User: The target is Anopheles proteasome assembly chaperone 3: MVAPNFHSHLAQVEVCEVQYNIRVLKMKDSVLFYIGQDKAETFDEMAVAMPNANNGTEVLGTTIIGPPDGSGAQDLAQRLAKRLKKQVYLSLGSSVPNDRIVRPSIEKKIFDDIKNNIECF

The starting nanobody, numbered sequentially, is: EVQLLESGGGEVQPGGSLRLSCAASGFTSDILLMSWYRQAPGKQREWVSTILLGFLTSYAESVKGRFTISRDNAKNTLYLQMSSLRAEDTAVYYCAALDVRAPPLPPFNYWGQGTLVTVKP

Folding the sequences together gives this model.
Amino acid sequence: MVAPNFHSHLAQVEVCEVQYNIRVLKMKDSVLFYIGQDKAETFDEMAVAMPNANNGTEVLGTTIIGPPDGSGAQDLAQRLAKRLKKQVYLSLGSSVPNDRIVRPSIEKKIFDDIKNNIECF
Amino acid sequence: EVQLLESGGGEVQPGGSLRLSCAASGFTSDILLMSWYRQAPGKQREWVSTILLGFLTSYAESVKGRFTISRDNAKNTLYLQMSSLRAEDTAVYYCAALDVRAPPLPPFNYWGQGTLVTVKP
Repeated sequence: MVAPNFHSHLAQVEVCEVQYNIRVLKMKDSVLFYIGQDKAETFDEMAVAMPNANNGTEVLGTTIIGPPDGSGAQDLAQRLAKRLKKQVYLSLGSSVPNDRIVRPSIEKKIFDDIKNNIECF
Repeated sequence: EVQLLESGGGEVQPGGSLRLSCAASGFTSDILLMSWYRQAPGKQREWVSTILLGFLTSYAESVKGRFTISRDNAKNTLYLQMSSLRAEDTAVYYCAALDVRAPPLPPFNYWGQGTLVTVKP
């Protein structure tokens, strides 16, 4: 069980009758996002992204665990890092599809929650 | 001062088992991620396994089913239980950690000095 002081935000979104957990851990200068299917959470990959300290509009990202970006995790990490102006770690469970229906719904929930609960990020 | 100290390496017969330990000390906050990496002679360092949030685990394909990562939060110690060892597992094994309050240095803030595992022919 993860200690409560690591979760700054926990949300669920249902898409096509499947529940997905969005787990957020706010850290000193970075944020970790984990997204996985409820009751079937896996950890197969992680990407990291960060704003360029010398060029605030540029965001750099890479895969640090698992195979290179077959899931779109690096791209999402970069977009989150740009939005939050912070380093972002992002892990997507293997059951989280990279499609045109489920993924955009999950992403919308994440960005909506950032807008409405910025203190958690 | 943050330190990671690996132990448990040694020589073992093919098919044998070893348990590696990594004791973490000097942390002023919680450790978010811990990983094992390995480097065989003449090769690049490669990822072996990671534990996220204390319970989500991931493994390189080459070690799935043979290695088990775990963490004792009370002792702040990371373990790698290795079984069915093969010659290709011969390497120096490194512990790495991401501390929530340390400066962000991807992929990990801290690295140990390594422990040698030799699988005899």

Expert: Every structure and binding outcome here is a computational estimate, and none has been measured.

User: Binder Thr50 touches target Phe43 and Ile65, Leu56 touches target Tyr34, Glu41 and Phe43, and Pro104 touches target Gln87. Will Thr50Met, Leu56Trp and Pro104Asn strengthen predicted engagement?

Expert: No, it is predicted to weaken. No reliable pose emerges, though the larger CDR2 residues may crowd target Phe43.

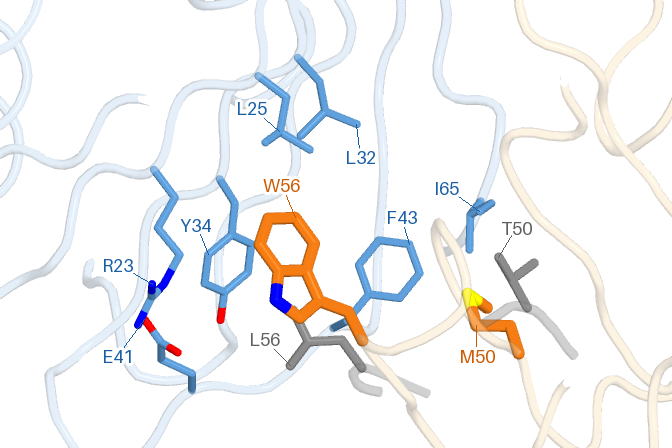
Leu56Trp and Thr50Met near target Tyr34, Phe43 and Ile65, with old side chains gray, new ones orange and target residues blue. Each close-up shows one of several predicted models, with close polar atoms joined by dashes; the description keeps to bonds found in a majority of the models.

User: Binder Ser58 rests against target Phe43 and hydrogen-bonds to its backbone. Would Ser58Glu with Leu56Lys be an upgrade?

Expert: No, a large predicted downgrade, with no dependable pose. Charged groups probably suit this aromatic patch poorly.

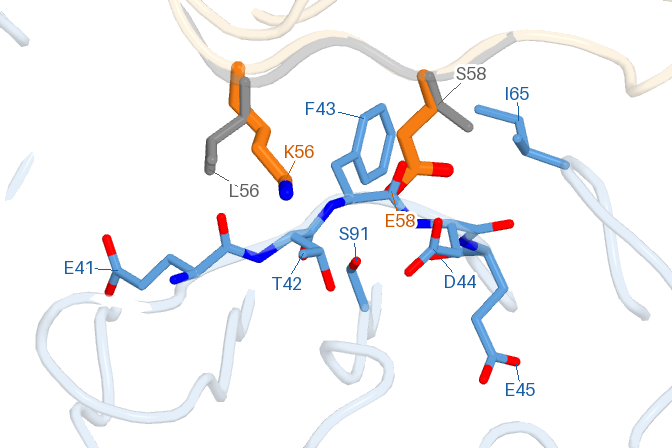
Ser58Glu and Leu56Lys laid onto the earlier pose, near target Glu41, Phe43 and Asp44.

User: Binder Leu53 meets target Leu25, Leu98 meets target Tyr89, and Pro103 has no steady partner. Is the Leu53Phe, Leu98Ala, Pro103Arg mutant predicted to bind more strongly?

Expert: No, it appears comparable and is not kept. In a shifted pose, Phe53 adds target Arg23 and Leu32. Ala98 loses target Tyr89, which Arg103's backbone now hydrogen-bonds. Gains and losses may cancel.

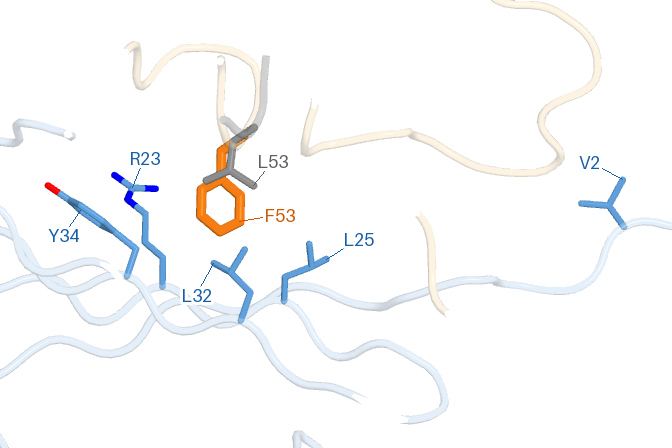
Leu53Phe near target Arg23, Leu25 and Leu32.

User: Binder Leu52 lies against target Phe43 and Met46. Will Leu52Val, Thr50Val and Leu98Ile tighten modelled binding?

Expert: No, modelled binding weakens. The pose is uncertain, but valine may be too short to replace Leu52.

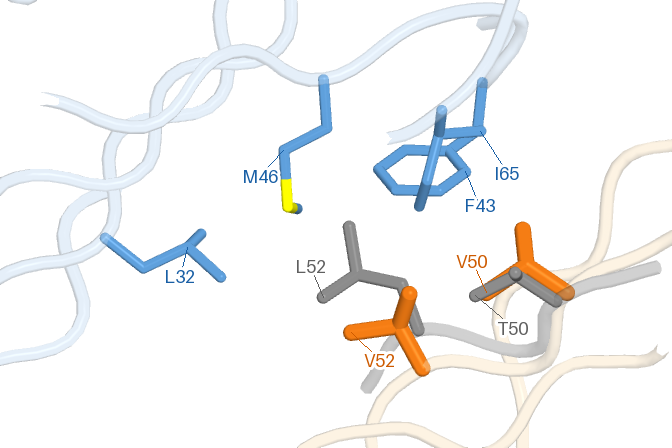
Leu52Val and Thr50Val near target Phe43, Met46 and Ile65.

User: Binder Phe55 grazes target Glu41, and Pro104 still meets target Gln87. Suppose someone swaps in Phe55Trp and Pro104Trp. Is that an upgrade?

Expert: Yes, a predicted upgrade, and this becomes the incumbent. The pose shifts: Trp55 in CDR2 spreads over target Met1, Ala3, Pro4, Arg23, Tyr34 and Glu41, while Trp104 in CDR3 reaches target Met50. The broad rings plausibly bury more surface, though neither is tested alone.

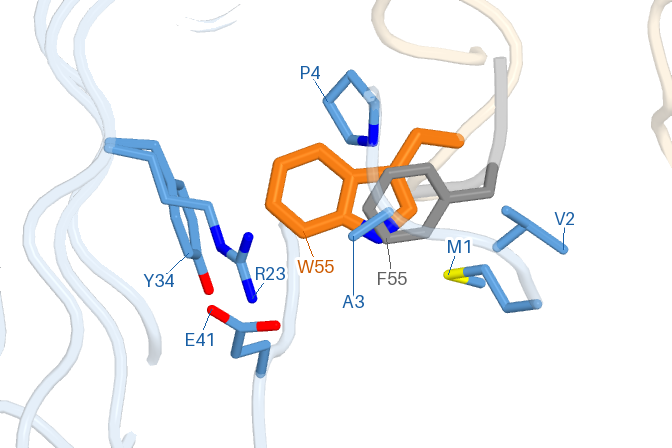
Phe55Trp near target Met1, Arg23, Tyr34 and Glu41.

User: Binder Leu33 now contacts target Phe43, Met46 and Ile65. Is a mutant combining Leu33Tyr, Trp55Arg, Ser58Ile and Trp104Asn predicted to bind more strongly?

Expert: No, it appears far weaker. The pose moves and Tyr33 keeps those partners, but Arg55 only brushes the target, Asn104 disengages, and Ile58 lacks serine's hydrogen bond. Losing several anchors together is the likely cause.

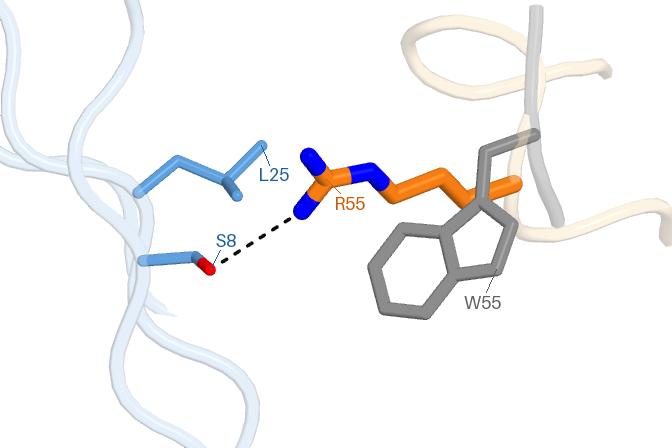
Trp55Arg near target Ser8 and Leu25, with the old binder laid onto the new pose.

User: In CDR3, Val100 touches target Met27 and its backbone bonds to target Gln87, while Arg101 and Pro107 lack steady contacts. Will Val100Pro, Arg101Ala and Pro107Gly strengthen predicted engagement?

Expert: Yes, it is predicted to strengthen, and all three join the incumbent. Pro100 contacts target Met27 and Tyr89, Ala101 stays free, and Gly107 skims target Ile64. Relocating a proline may help the loop settle.

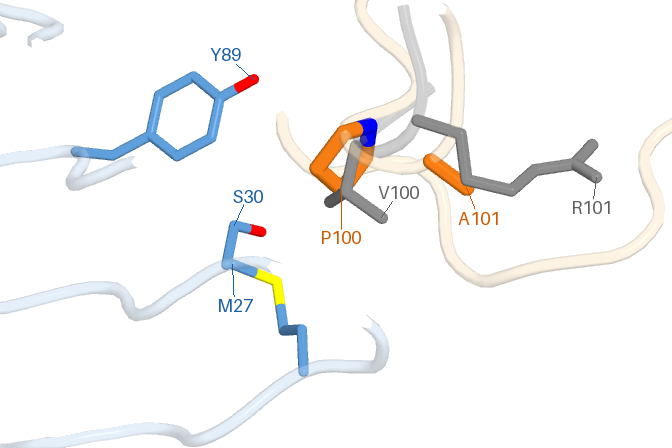
Val100Pro and Arg101Ala near target Met27, Ser30 and Tyr89.

User: Binder Asp30 and Gly54 have no stable partners. Would Asp30Ser with Gly54Asp be an upgrade?

Expert: No, a computed downgrade. Ser30 reaches target Phe6 and Asp54 finds no partner, while binder Leu33 loses target Phe43. Perhaps CDR2 needs glycine's backbone freedom.

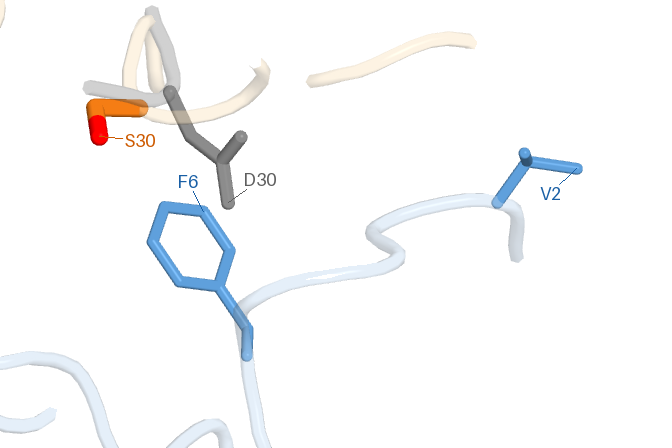
Asp30Ser near target Val2 and Phe6.

User: Binder Thr50 and Leu52 share target Phe43, while binder Leu98 and Pro100 share target Tyr89. Is the Thr50Glu, Leu52Ile, Leu98Ile, Pro100Tyr mutant predicted to bind more strongly?

Expert: No, it appears much weaker and cannot be placed reliably. Burying glutamate against hydrophobic residues is one possible cost.

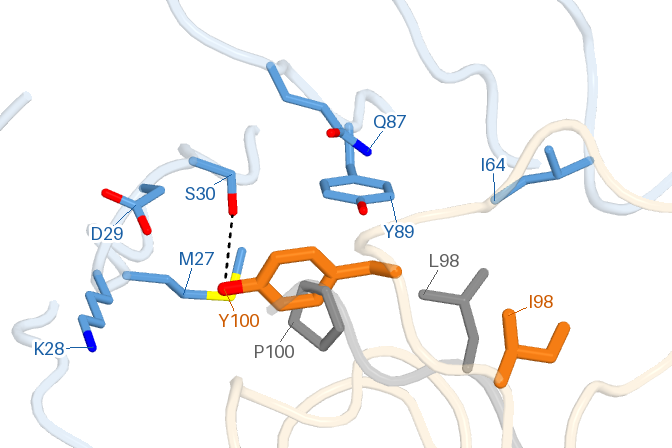
Pro100Tyr and Leu98Ile near target Met27, Gln87 and Tyr89.

User: In CDR1, Leu32 touches the target's Leu32 and Tyr89, and Leu33 touches target Phe43, Met46 and Ile65. Will Leu32Trp and Leu33Val improve modelled binding?

Expert: No, modelled binding drops sharply. Trp32 keeps only target Leu32, and Val33 merely grazes target Met46. Leucine's shape seems to matter beyond its hydrophobicity.

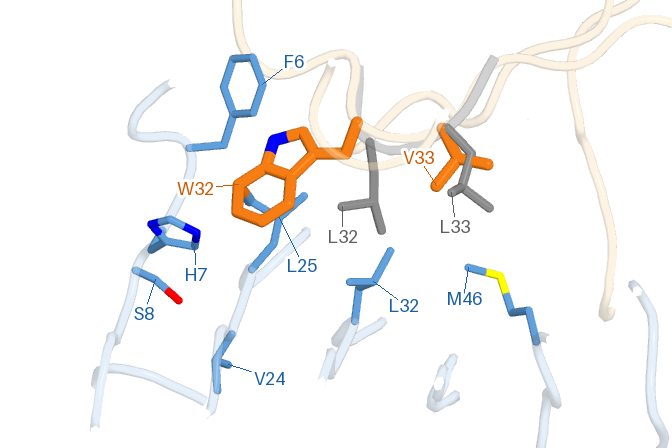
Leu32Trp and Leu33Val near target Leu32 and Met46, with the old binder laid onto the new pose.

User: Binder Leu52 and Leu56 both contact target Phe43, and Phe108 meets target Ile65. Would Leu52Asp, Leu56Tyr and Phe108Asn be an upgrade?

Expert: No, a steep predicted downgrade, without a trustworthy pose. Aspartate and asparagine probably cannot replace the hydrophobic packing.

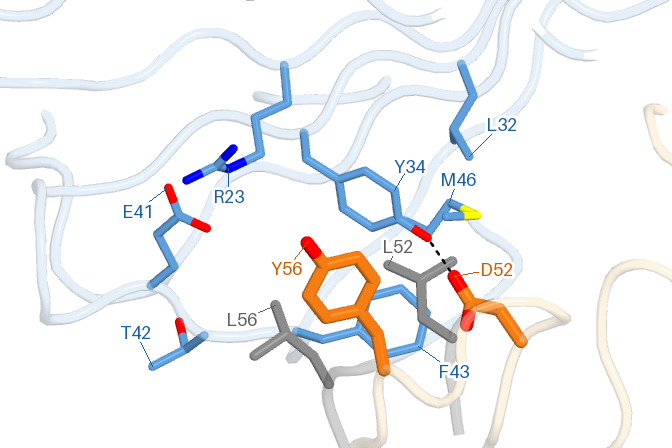
Leu56Tyr and Leu52Asp near target Tyr34, Phe43 and Met46.

User: Binder Trp104 touches target Met50 and Gln87, while binder Pro106 and Gly107 skim target Ile64. Are Trp104Met, Pro106Leu and Gly107Tyr, together with Leu52Trp, predicted to strengthen binding?

Expert: No, it appears far weaker. Trp52 trades target Met46 for target Leu32 and Tyr34, Met104 hardly engages, and Tyr107 sits free. Leu106 reaches target Val48 and Met50, but the added bulk may force a poorer fit, as the pose shifts.

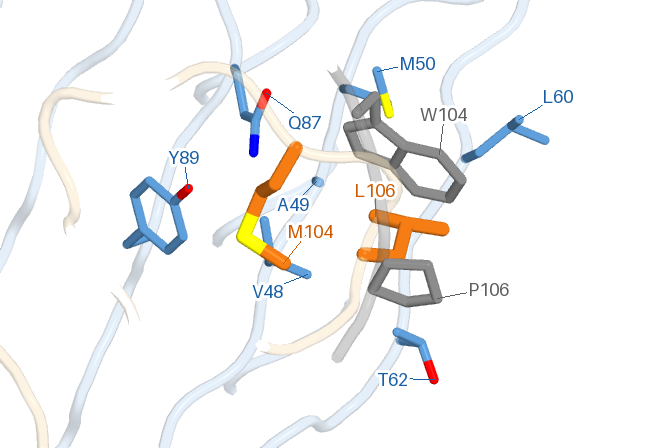
Trp104Met and Pro106Leu near target Val48, Met50 and Gln87.

User: Binder Leu53 still meets target Leu25, and Gly107 grazes target Ile64. Will Leu53Phe and Gly107Arg strengthen predicted engagement?

Expert: No, it is predicted to weaken greatly. Phe53 adds target Pro4 and Arg107 gains nothing, while Trp55 loses target Pro4 and Tyr34, and Trp104 loses target Met50. Unsettling both tryptophans probably explains it.

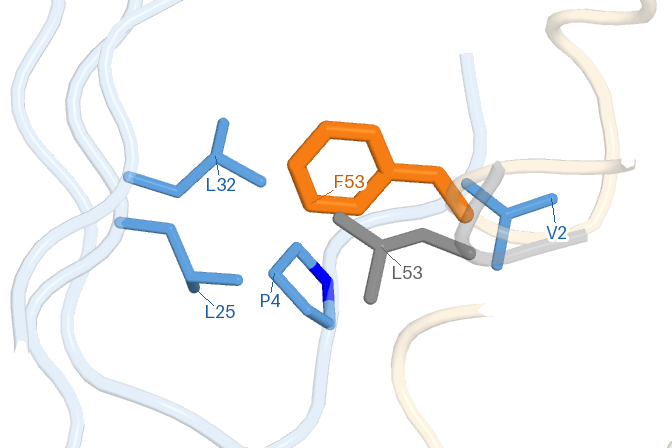
Leu53Phe near target Pro4 and Leu25.

User: Binder Asp30 and Ala102 are unengaged, Thr57 brushes target Phe43, and Pro106 brushes target Val48, Thr62 and Ile64. Would Asp30Ser, Thr57Ala, Ala102Leu and Pro106Ser be an upgrade?

Expert: Yes, an expected upgrade, and all four enter the incumbent. Leu102's backbone hydrogen-bonds to target Gln87, Ala57 still brushes target Phe43, and binder Ser30 and Ser106 sit free. Pro100 gains a backbone bond to the target's Ser30. Trp104 now covers Pro106's former partners, so removing that proline may make room for the ring.

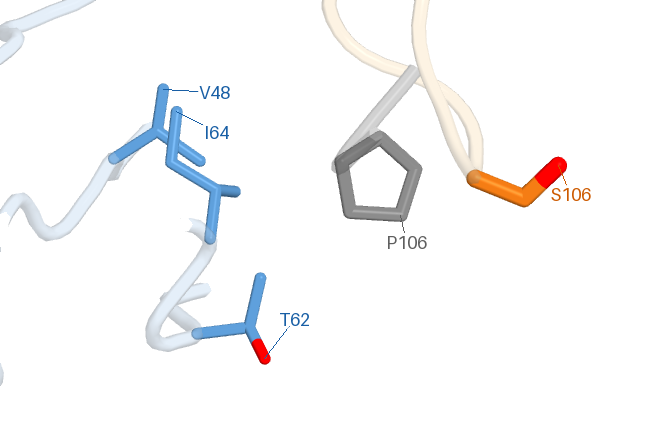
Pro106Ser near target Val48, Thr62 and Ile64.

User: Binder Thr50 still touches target Phe43 and Ile65, and Leu102 bonds to target Gln87. Is the Thr50Tyr, Leu102Asn mutant predicted to bind more strongly?

Expert: No, it appears weaker. Tyr50 keeps both partners, but Asn102 disengages and Ser58 loses its bond to target Phe43. Tyrosine may push that serine away.

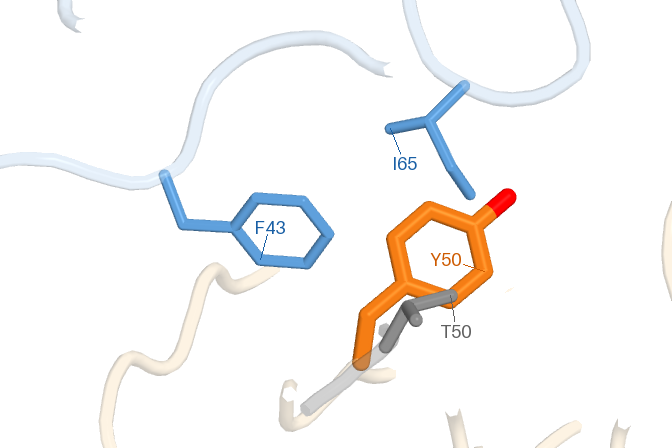
Thr50Tyr near target Phe43 and Ile65.

User: Binder Ile51 grazes target Phe43, Leu98 touches target Tyr89, and Trp104 covers target Val48, Met50, Thr62 and Ile64. Will Ile51Tyr, Leu98Phe and Trp104Leu tighten modelled binding?

Expert: No, modelled binding is far weaker. In a shifted pose, Tyr51 is unengaged, Phe98 keeps target Tyr89, and Leu104 retains only target Val48. Leucine is probably too small to span that patch.

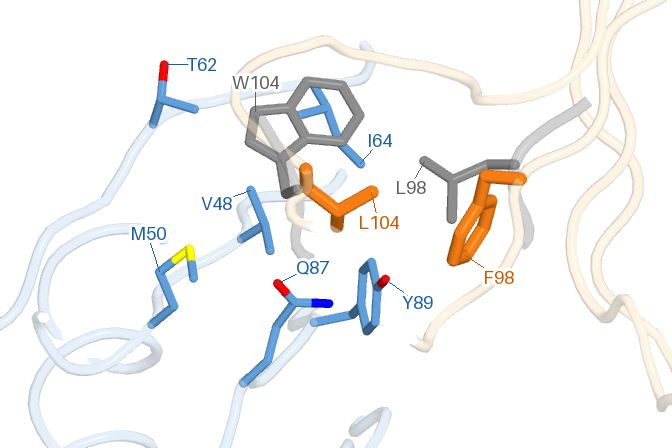
Trp104Leu and Leu98Phe near target Val48, Met50 and Tyr89.

User: Which design fares best overall?

Expert: The incumbent carrying Asp30Ser, Phe55Trp, Thr57Ala, Val100Pro, Arg101Ala, Ala102Leu, Pro104Trp, Pro106Ser and Pro107Gly has a confidently modelled interface and is predicted to bind far better than the start.

Its sequence is: EVQLLESGGGEVQPGGSLRLSCAASGFTSSILLMSWYRQAPGKQREWVSTILLGWLASYAESVKGRFTISRDNAKNTLYLQMSSLRAEDTAVYYCAALDPALPWLSGFNYWGQGTLVTVKP

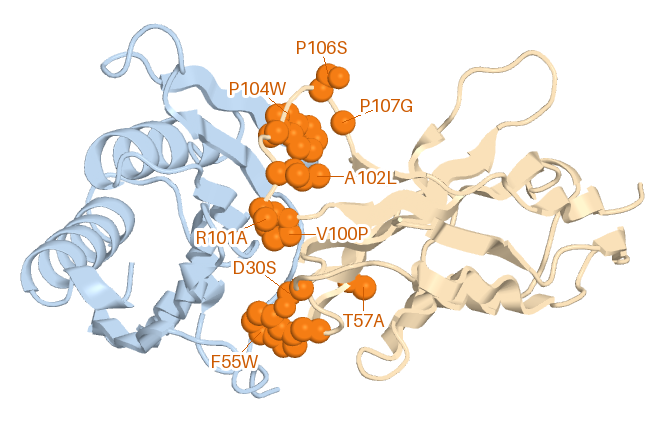
The final complex, with the target pale blue, the binder pale orange and changed side chains as orange spheres.

User: What does this target want from a binder?

Expert: The predictions favor closely fitted hydrophobic packing. Binder Leu33, Thr50, Leu52 and Leu56 surround target Phe43, with Ser58 bonding to its backbone. Binder Leu32 and Pro100 cover target Met27 and Tyr89, and the CDR3 backbone bonds to target Ser30 and Gln87. Broad aromatics suit two sites: Trp55 against target Arg23, Tyr34 and Glu41, and Trp104 against target Val48, Met50 and Ile64.

They disfavor adding charge or changing side-chain size around target Phe43, and replacing or displacing either tryptophan. Because the substitutions come in groups, each positional preference remains an inference.